Substitutions in a minibinder against an Asp23/Gls24 family protein

An asparagine on a target helix stood out at this site, because both its side chain and its backbone were hydrogen-bonded to a binder arginine. The target was an Asp23/Gls24 family envelope stress response protein from Caldisericota, and the binder was an 89-residue minibinder. Every structure and outcome here was computed, with nothing measured in a laboratory.

Target sequence: MAKIIITENAIKKIAAYSTIECYGVVGLAPKTFYDKILRTLKVEEYEAGVDVDIKSNDNVKITLYVIIQGGTNVLEIANTIISQVSYKVKQLTKIKNVDVDVIIKGIKGEE

Starting binder: MIISEEEFKAKLLEALKKRLAEVDENPDASLILSYIFEKLDPENFKFPGFYIVIRRTPDGLEVEIGQYPFPSVEAQKAAIQAAIDALEQ

Structure prediction before any mutation:
Amino acid sequence: MAKIIITENAIKKIAAYSTIECYGVVGLAPKTFYDKILRTLKVEEYEAGVDVDIKSNDNVKITLYVIIQGGTNVLEIANTIISQVSYKVKQLTKIKNVDVDVIIKGIKGEE
Amino acid sequence: MIISEEEFKAKLLEALKKRLAEVDENPDASLILSYIFEKLDPENFKFPGFYIVIRRTPDGLEVEIGQYPFPSVEAQKAAIQAAIDALEQ
């Protein structure tokens, strides 16, 4: 049986790409986002919008910092993000338990 | 425990006013409130200097609203007052 070693950075990349593909997600935002300017992260900056805490080889906690499109059902979008990110991380890493928190850094309004 | 958006507004407003009165004595503390919701429009509670966390729990979707650390007491008070003003409109 082959042993695969999954790094924190690999989990971060999987989570980041899964998040930005979700309907209603404008993008990822920096953890140290200042309140004055709503900013999305470029592809090369995605790691700054994701926290990964590897608690054990079968348990990981992921925190996502996102900007959501205004005028949408933000709670349902966040629920979808949780499901999609958890699924993708489990599928690609074989980690059994993945907990996902979604932090709403901004809502890009139409008003 | 599941609460309504209206009940949450009242609890948040009370907590903000209490925190505002205490900032000078305990500037390093942060306000954090969380409840389980079936329905909440998080856009109604997006204030500068505050974060919203959504997580899935066995009881439902938990929504947490908390305050970022501020660089100064004055900035902290201003953010809290602005949130109070927004909620009282």

The binder's second strand paired with a target strand through backbone hydrogen bonds, from binder I52 to target I104 and from binder I54 to target V102. Alongside lay the target helix bearing V74, L75, A78 and that asparagine, N79. Each mutant was made from, and compared with, the best design so far, called the parent.

1. I52F+V53N changed two residues in the pairing strand: I52 had rested on target I104, and V53 on target D101 and I103. The mutant was predicted to bind far more weakly, and no reliable complex emerged. Phenylalanine may have crowded the strand, or asparagine may have supported it less well than valine.

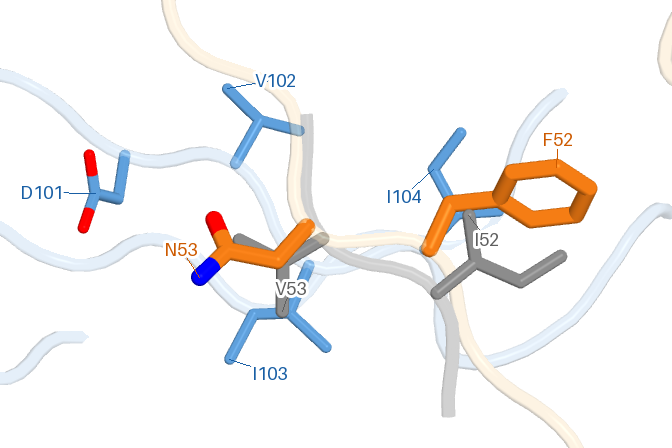
I52F+V53N beside target D101 to I104, with old side chains gray, new ones orange and target residues blue. In every panel, a dashed line is a polar contact in that particular model; the text goes by what most predictions agree on, which may be fewer bonds.

2. V53Y+F70N replaced the same valine over target D101 and I103, plus a loop phenylalanine with no lasting target contact. Computed binding went down, and the binder's placement became uncertain. Tyrosine, like asparagine, lacks valine's compact branched shape, which possibly suited this spot.

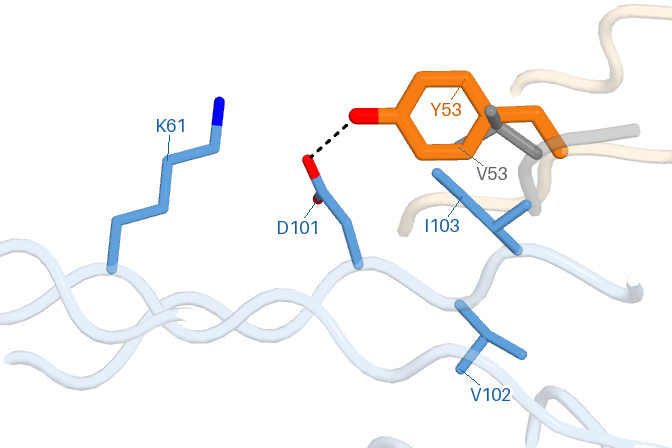
V53Y with target K61, D101, V102 and I103.

3. R55K+R56L removed two arginines. R55 had formed a salt bridge with target D101, while R56 had hydrogen-bonded to target N79 and S83 and leaned on I82. The modelled interface deteriorated sharply, leaving no dependable pose. Lysine kept the charge, but a leucine side chain cannot donate hydrogen bonds, a plausible source of the loss.

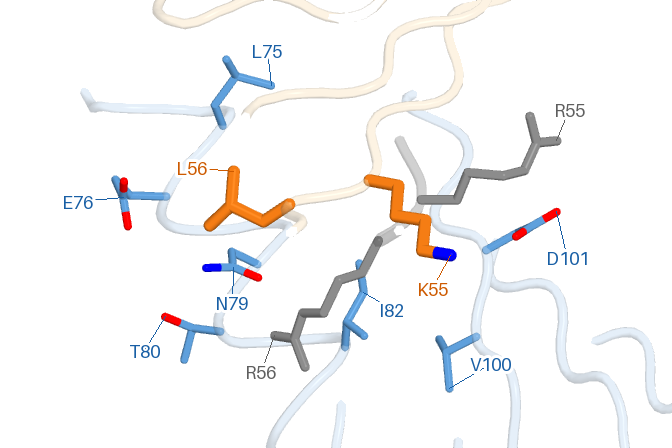
R55K+R56L overlaid on the parent's pose, near target N79, I82 and D101.

4. V53W+I54Y put aromatic rings where V53 had met target D101 and I103, and where I54 had nestled among target L75, A78 and I104. Predicted binding was far worse. The new contacts could not be established, but the rings may have been too bulky to let the strands pair.

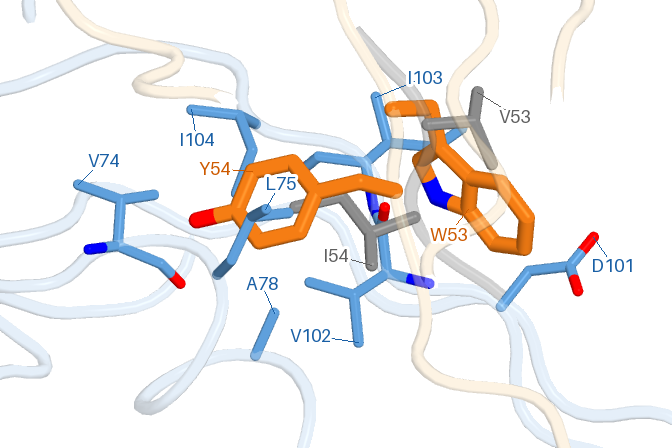
V53W+I54Y on the parent's pose, with target L75, A78, I103 and I104.

5. I54D+R55H altered the hydrophobic contact with target L75, A78 and I104 and the salt bridge to target D101. Computed binding fell steeply, with no settled complex. Burying aspartate among nonpolar groups was probably costly, and histidine, usually neutral, would be a poor stand-in for arginine's charge.

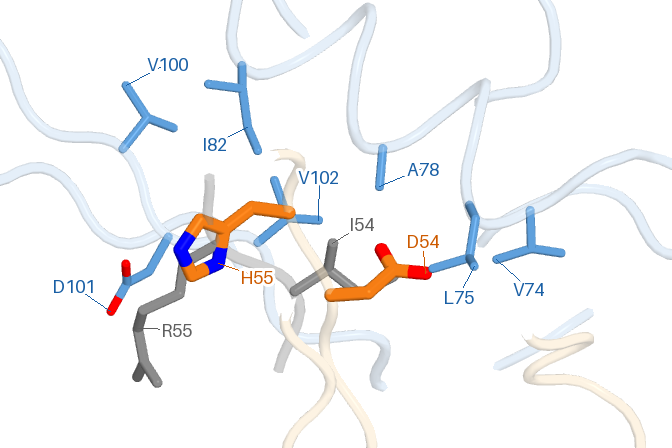
I54D+R55H on the parent's pose, with target L75, A78 and D101.

6. I54Q+R55M placed uncharged side chains at those same positions, facing the target's L75 patch and D101. This mutant was predicted to bind much more weakly and could not be placed reliably. Glutamine's polar amide likely suited the patch poorly, and methionine could form no salt bridge.

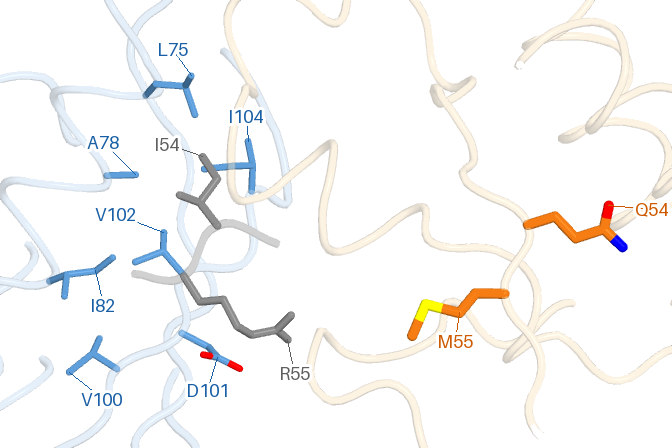
I54Q+R55M on the parent's pose, with target L75, A78, D101 and I104.

7. R56Y+L61N changed both binder partners of target N79: R56 had hydrogen-bonded to it, and L61, on the third strand, had lain against it. The modelled interface deteriorated greatly, and the pose was doubtful. Tyrosine presumably could not reproduce arginine's hydrogen bonds, while asparagine offered less nonpolar surface than leucine.

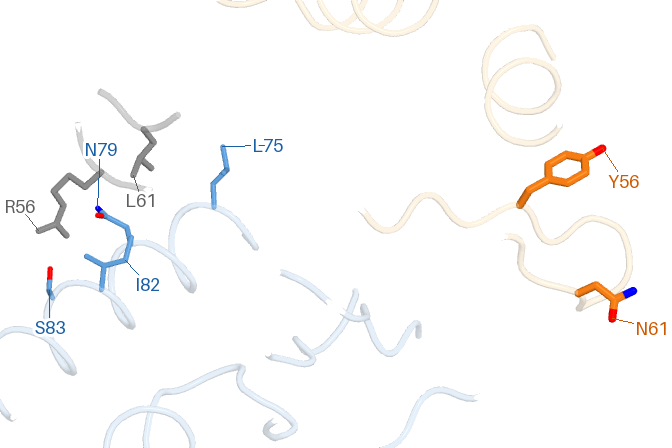
R56Y+L61N on the parent's pose, with target L75, N79, I82 and S83.

8. G49H+I54Q combined a substitution at a loop glycine, which had no regular target partner, with another at the isoleucine touching target L75, A78 and I104. Predicted binding was far weaker, without a trustworthy pose. Glutamine at 54 again came under suspicion, although losing glycine's flexibility could also have mattered.

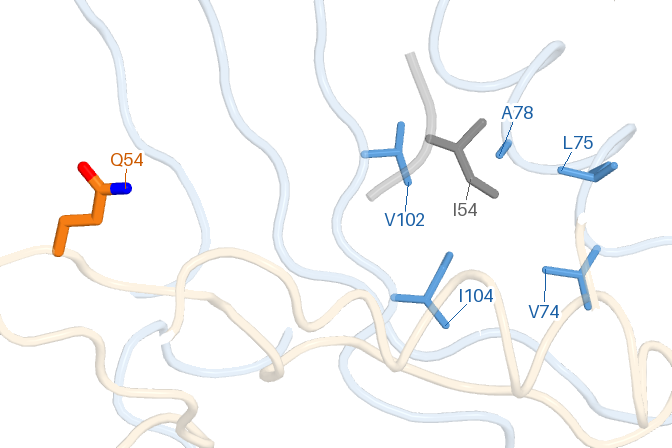
I54Q on the parent's pose, among target L75, A78, V102 and I104.

9. R56E+L61I reversed the charge of the residue bonded to target N79 and S83, and reshaped the leucine beside N79. Computed binding dropped heavily, and the arrangement was unresolved. Glutamate cannot donate a hydrogen bond to a backbone carbonyl as arginine can, which may explain part of the drop.

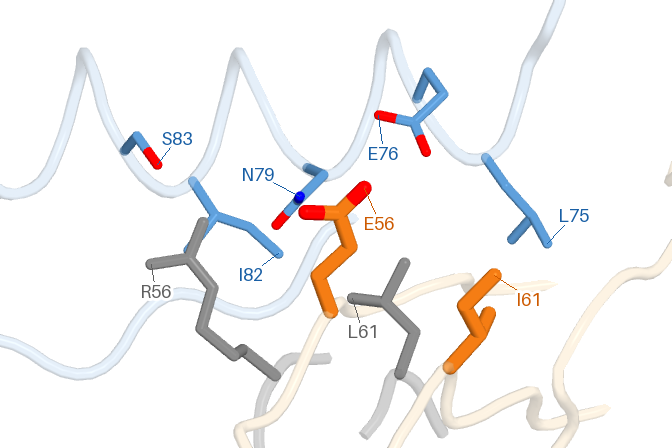
R56E+L61I on the parent's pose, with target E76, N79, I82 and S83.

10. K46Q+L61K replaced a loop lysine that had only grazed target I104, K105 and G106, and the leucine against target N79. The mutant was predicted to bind far worse. No firm pose was available to explain this, though a charge at 61 might have been unwelcome near target L75.

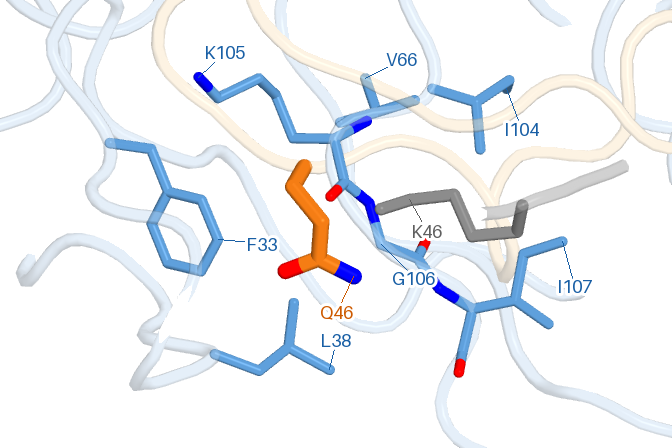
K46Q on the parent's pose, near target I104 to I107.

11. P42L+Y68D changed two binder loops. P42 had sat on target V74 and L75, whereas Y68 had merely brushed target D35 and K105. The mutant was predicted to bind far more tightly and became the parent. L42 kept proline's partners, D68 met target F33, and binder E43 gained contact with target G70 and a hydrogen bond to the G71 backbone. Releasing proline's constraint may have let the loop settle, but the two substitutions were not tested separately.

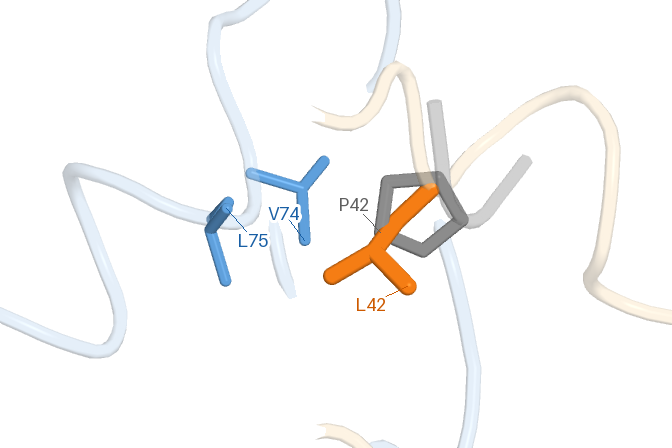
P42L beside target V74 and L75.

12. A29G+L40E involved a loop alanine without a consistent target contact and a leucine that had skimmed target L75. Computed binding went down. E40 touched target L75, E76 and N79, hydrogen-bonded to N79 and made a backbone hydrogen bond with N73. Binder F37 and N44 also gained contacts, but L42 traded its packing on target V74 for a backbone bond, and E43 lost target G70 and G71. That rearrangement, with repulsion between E40 and target E76, may have outweighed the gains.

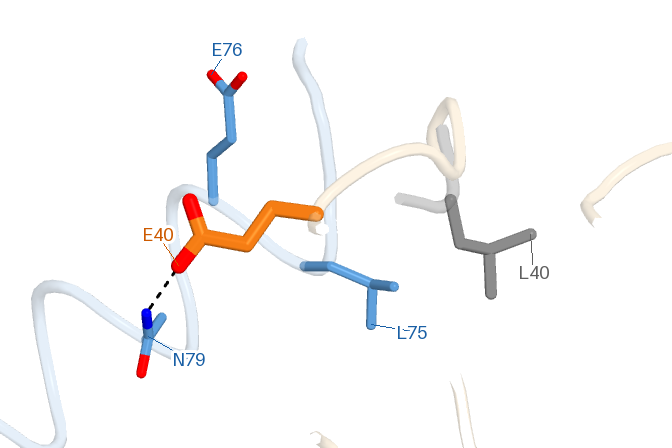
L40E near target L75, E76 and N79, with the parent overlaid on the new pose.

13. I54L+R56Q moved the branch point of the residue against target L75, A78 and I104, and shortened the one reaching target N79, I82 and S83. The modelled interface deteriorated severely, with no credible pose. Leucine favors strands less than isoleucine does, and glutamine has less reach than arginine, so either could have been responsible.

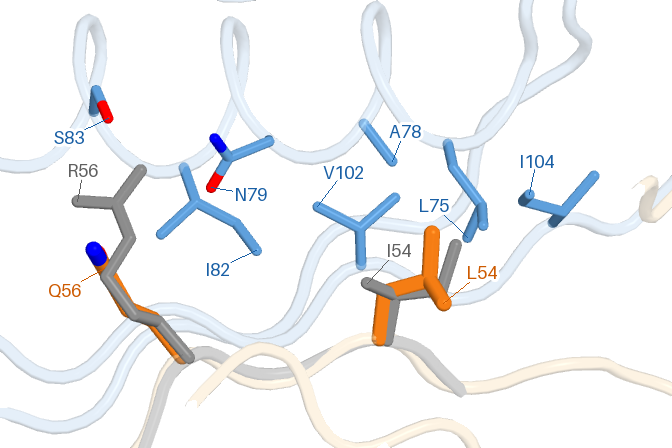
I54L+R56Q with target L75, A78, N79, S83 and I104.

14. E43N+I54V shortened two side chains. E43 had touched target G70 and I107 and bonded to the G71 backbone, while I54 had contacted target L75, A78 and I104. The modelled interface improved, and both substitutions were carried forward. N43 hydrogen-bonded to the backbones of target G71 and T72, and V54 gave up I104 but kept L75, A78 and its strand pairing. Binder Y51 reached target I103 and D68 formed a salt bridge with target K105, although P69 left target F33. Asparagine's amide probably suited the target loop, while valine preserved isoleucine's strand-favoring beta branch.

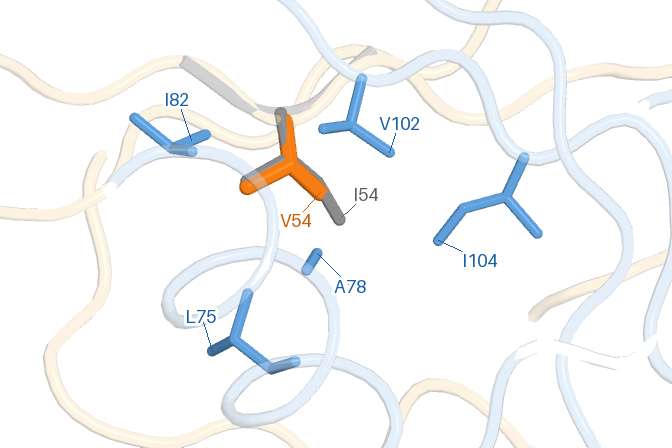
I54V among target L75, A78, I82, V102 and I104.

15. Y35K+L61Y changed a first-strand tyrosine with no stable target contact, and the leucine that by now lay on target L75 and N79. Predicted binding was much worse. Y61 kept both partners and added a hydrogen bond to N79, but binder N43 lost its bond to target G71. The larger ring may have disturbed the fit, or K35 may have unsettled the binder's fold.

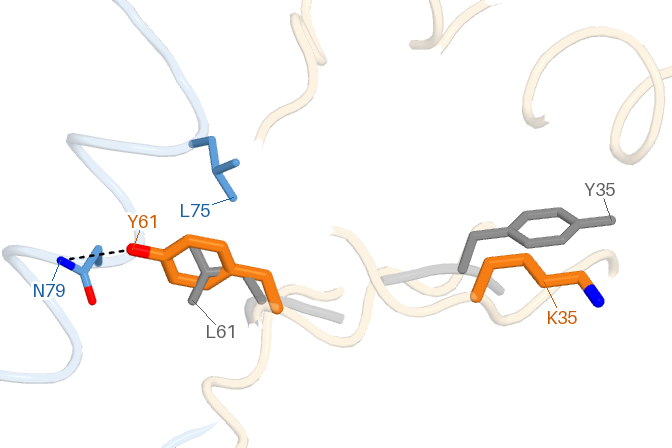
Y35K+L61Y with target L75 and N79.

16. K39P+K46F removed two loop lysines. K39 had scarcely reached target L75, whereas K46 in this parent ran along target K105, G106 and I107 and hydrogen-bonded to the K105 backbone. The mutant was predicted to bind more weakly. P39 made no lasting contact, and F46 lay against target V74, I104, G106 and I107, while binder I52 lost its packing on I104. The new nonpolar contacts perhaps failed to repay the lost hydrogen bond, though proline could also have strained the loop.

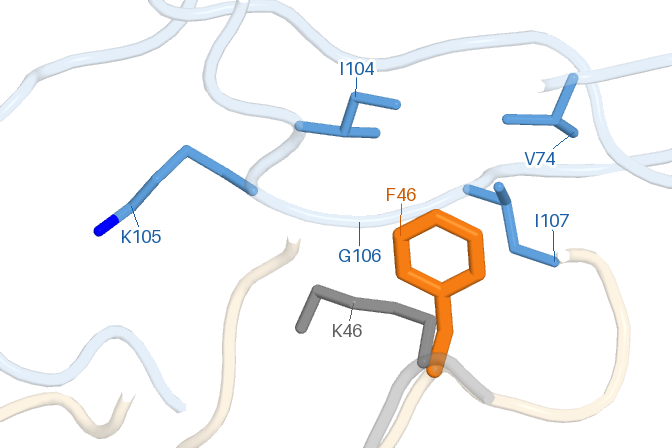
K46F with target V74 and I104 to I107.

17. K46F+L61Y replaced the lysine bonded to target K105 together with the leucine on target L75 and N79. Computed binding went down sharply. Each ring made the same contacts as before, and binder I52 again slipped off the side chain of target I104. Both substitutions may have carried a cost.

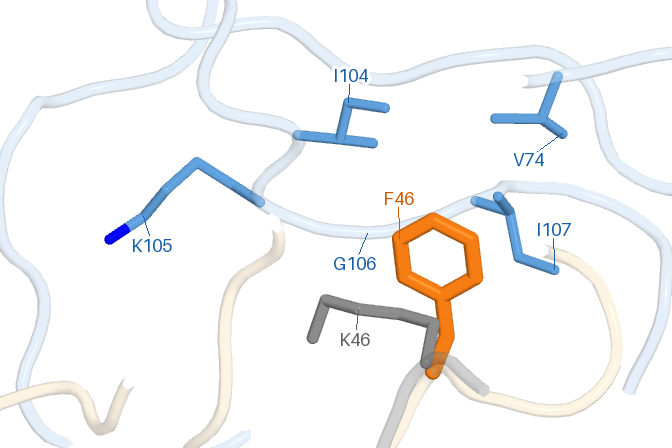
K46F near target V74, I104, K105, G106 and I107.

18. N26D+L61Y paired that same substitution beside target L75 and N79 with one at a loop asparagine lacking any persistent target contact. The mutant was predicted to bind far more weakly. Y61 again kept its neighbors and hydrogen-bonded to N79, so the contacts did not explain the result. Its presence in three large losses suggested that tyrosine fitted poorly here, although it was never tested alone.

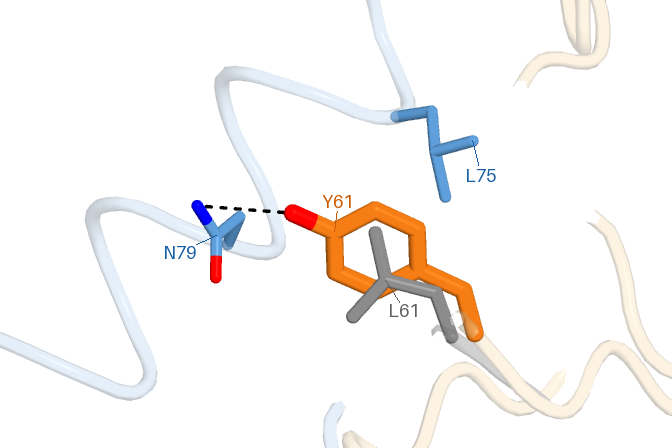
L61Y beside target L75 and N79.

19. L40E+K46F changed the leucine at the fringe of target L75 and the lysine along target K105 to I107. The modelled interface deteriorated greatly, and the binder shifted. E40 again bonded to target N73 and N79 while approaching E76, and F46 covered K105 to I107 without lysine's hydrogen bond. Binder F37, L42 and N44 gained contacts, but N43 lost its bonds to target G71 and T72. As in mutant 12, glutamate at 40 may have drawn the loop into a less favorable position.

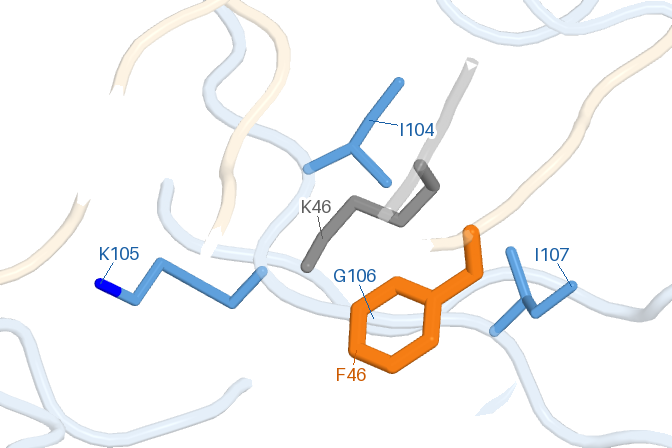
K46F alongside target I104 to I107.

The best design was mutant 14, which carried P42L+E43N+I54V+Y68D. Its interface was modelled with confidence, and it was predicted to bind far more tightly than the starting binder.

Final binder: MIISEEEFKAKLLEALKKRLAEVDENPDASLILSYIFEKLDLNNFKFPGFYIVVRRTPDGLEVEIGQDPFPSVEAQKAAIQAAIDALEQ

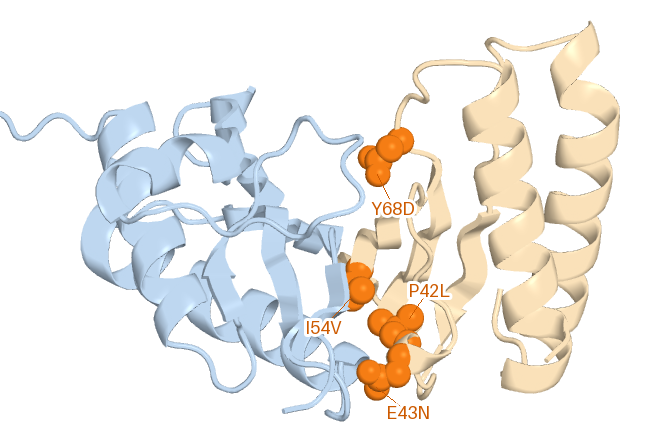
The whole final complex, with the target pale blue, the binder pale orange and side chains that differ from the start as orange spheres.

For this target, the predictions favored a binder strand paired with target V102 and I104 and carrying beta-branched hydrophobic residues: isoleucine at 52, valine at 53, and valine or isoleucine at 54 against target L75 and A78. They favored arginine at 55 for target D101, arginine at 56 for target N79 and S83, and leucine at 61 against the helix. In the binder's loops, the preferred set was leucine at 42 on target V74 and L75, asparagine at 43 and lysine at 46 bonding to target backbone, and aspartate at 68 opposite target K105.

The predictions disfavored mutants with aromatic or polar residues at binder positions 52 to 54, replacements for either arginine or for L61, phenylalanine at 46, or an acid at 40 near target E76. Because substitutions came in pairs, these preferences for single positions remained inferences. Added contacts did not by themselves raise computed binding, particularly when existing hydrogen bonds to the target backbone were lost.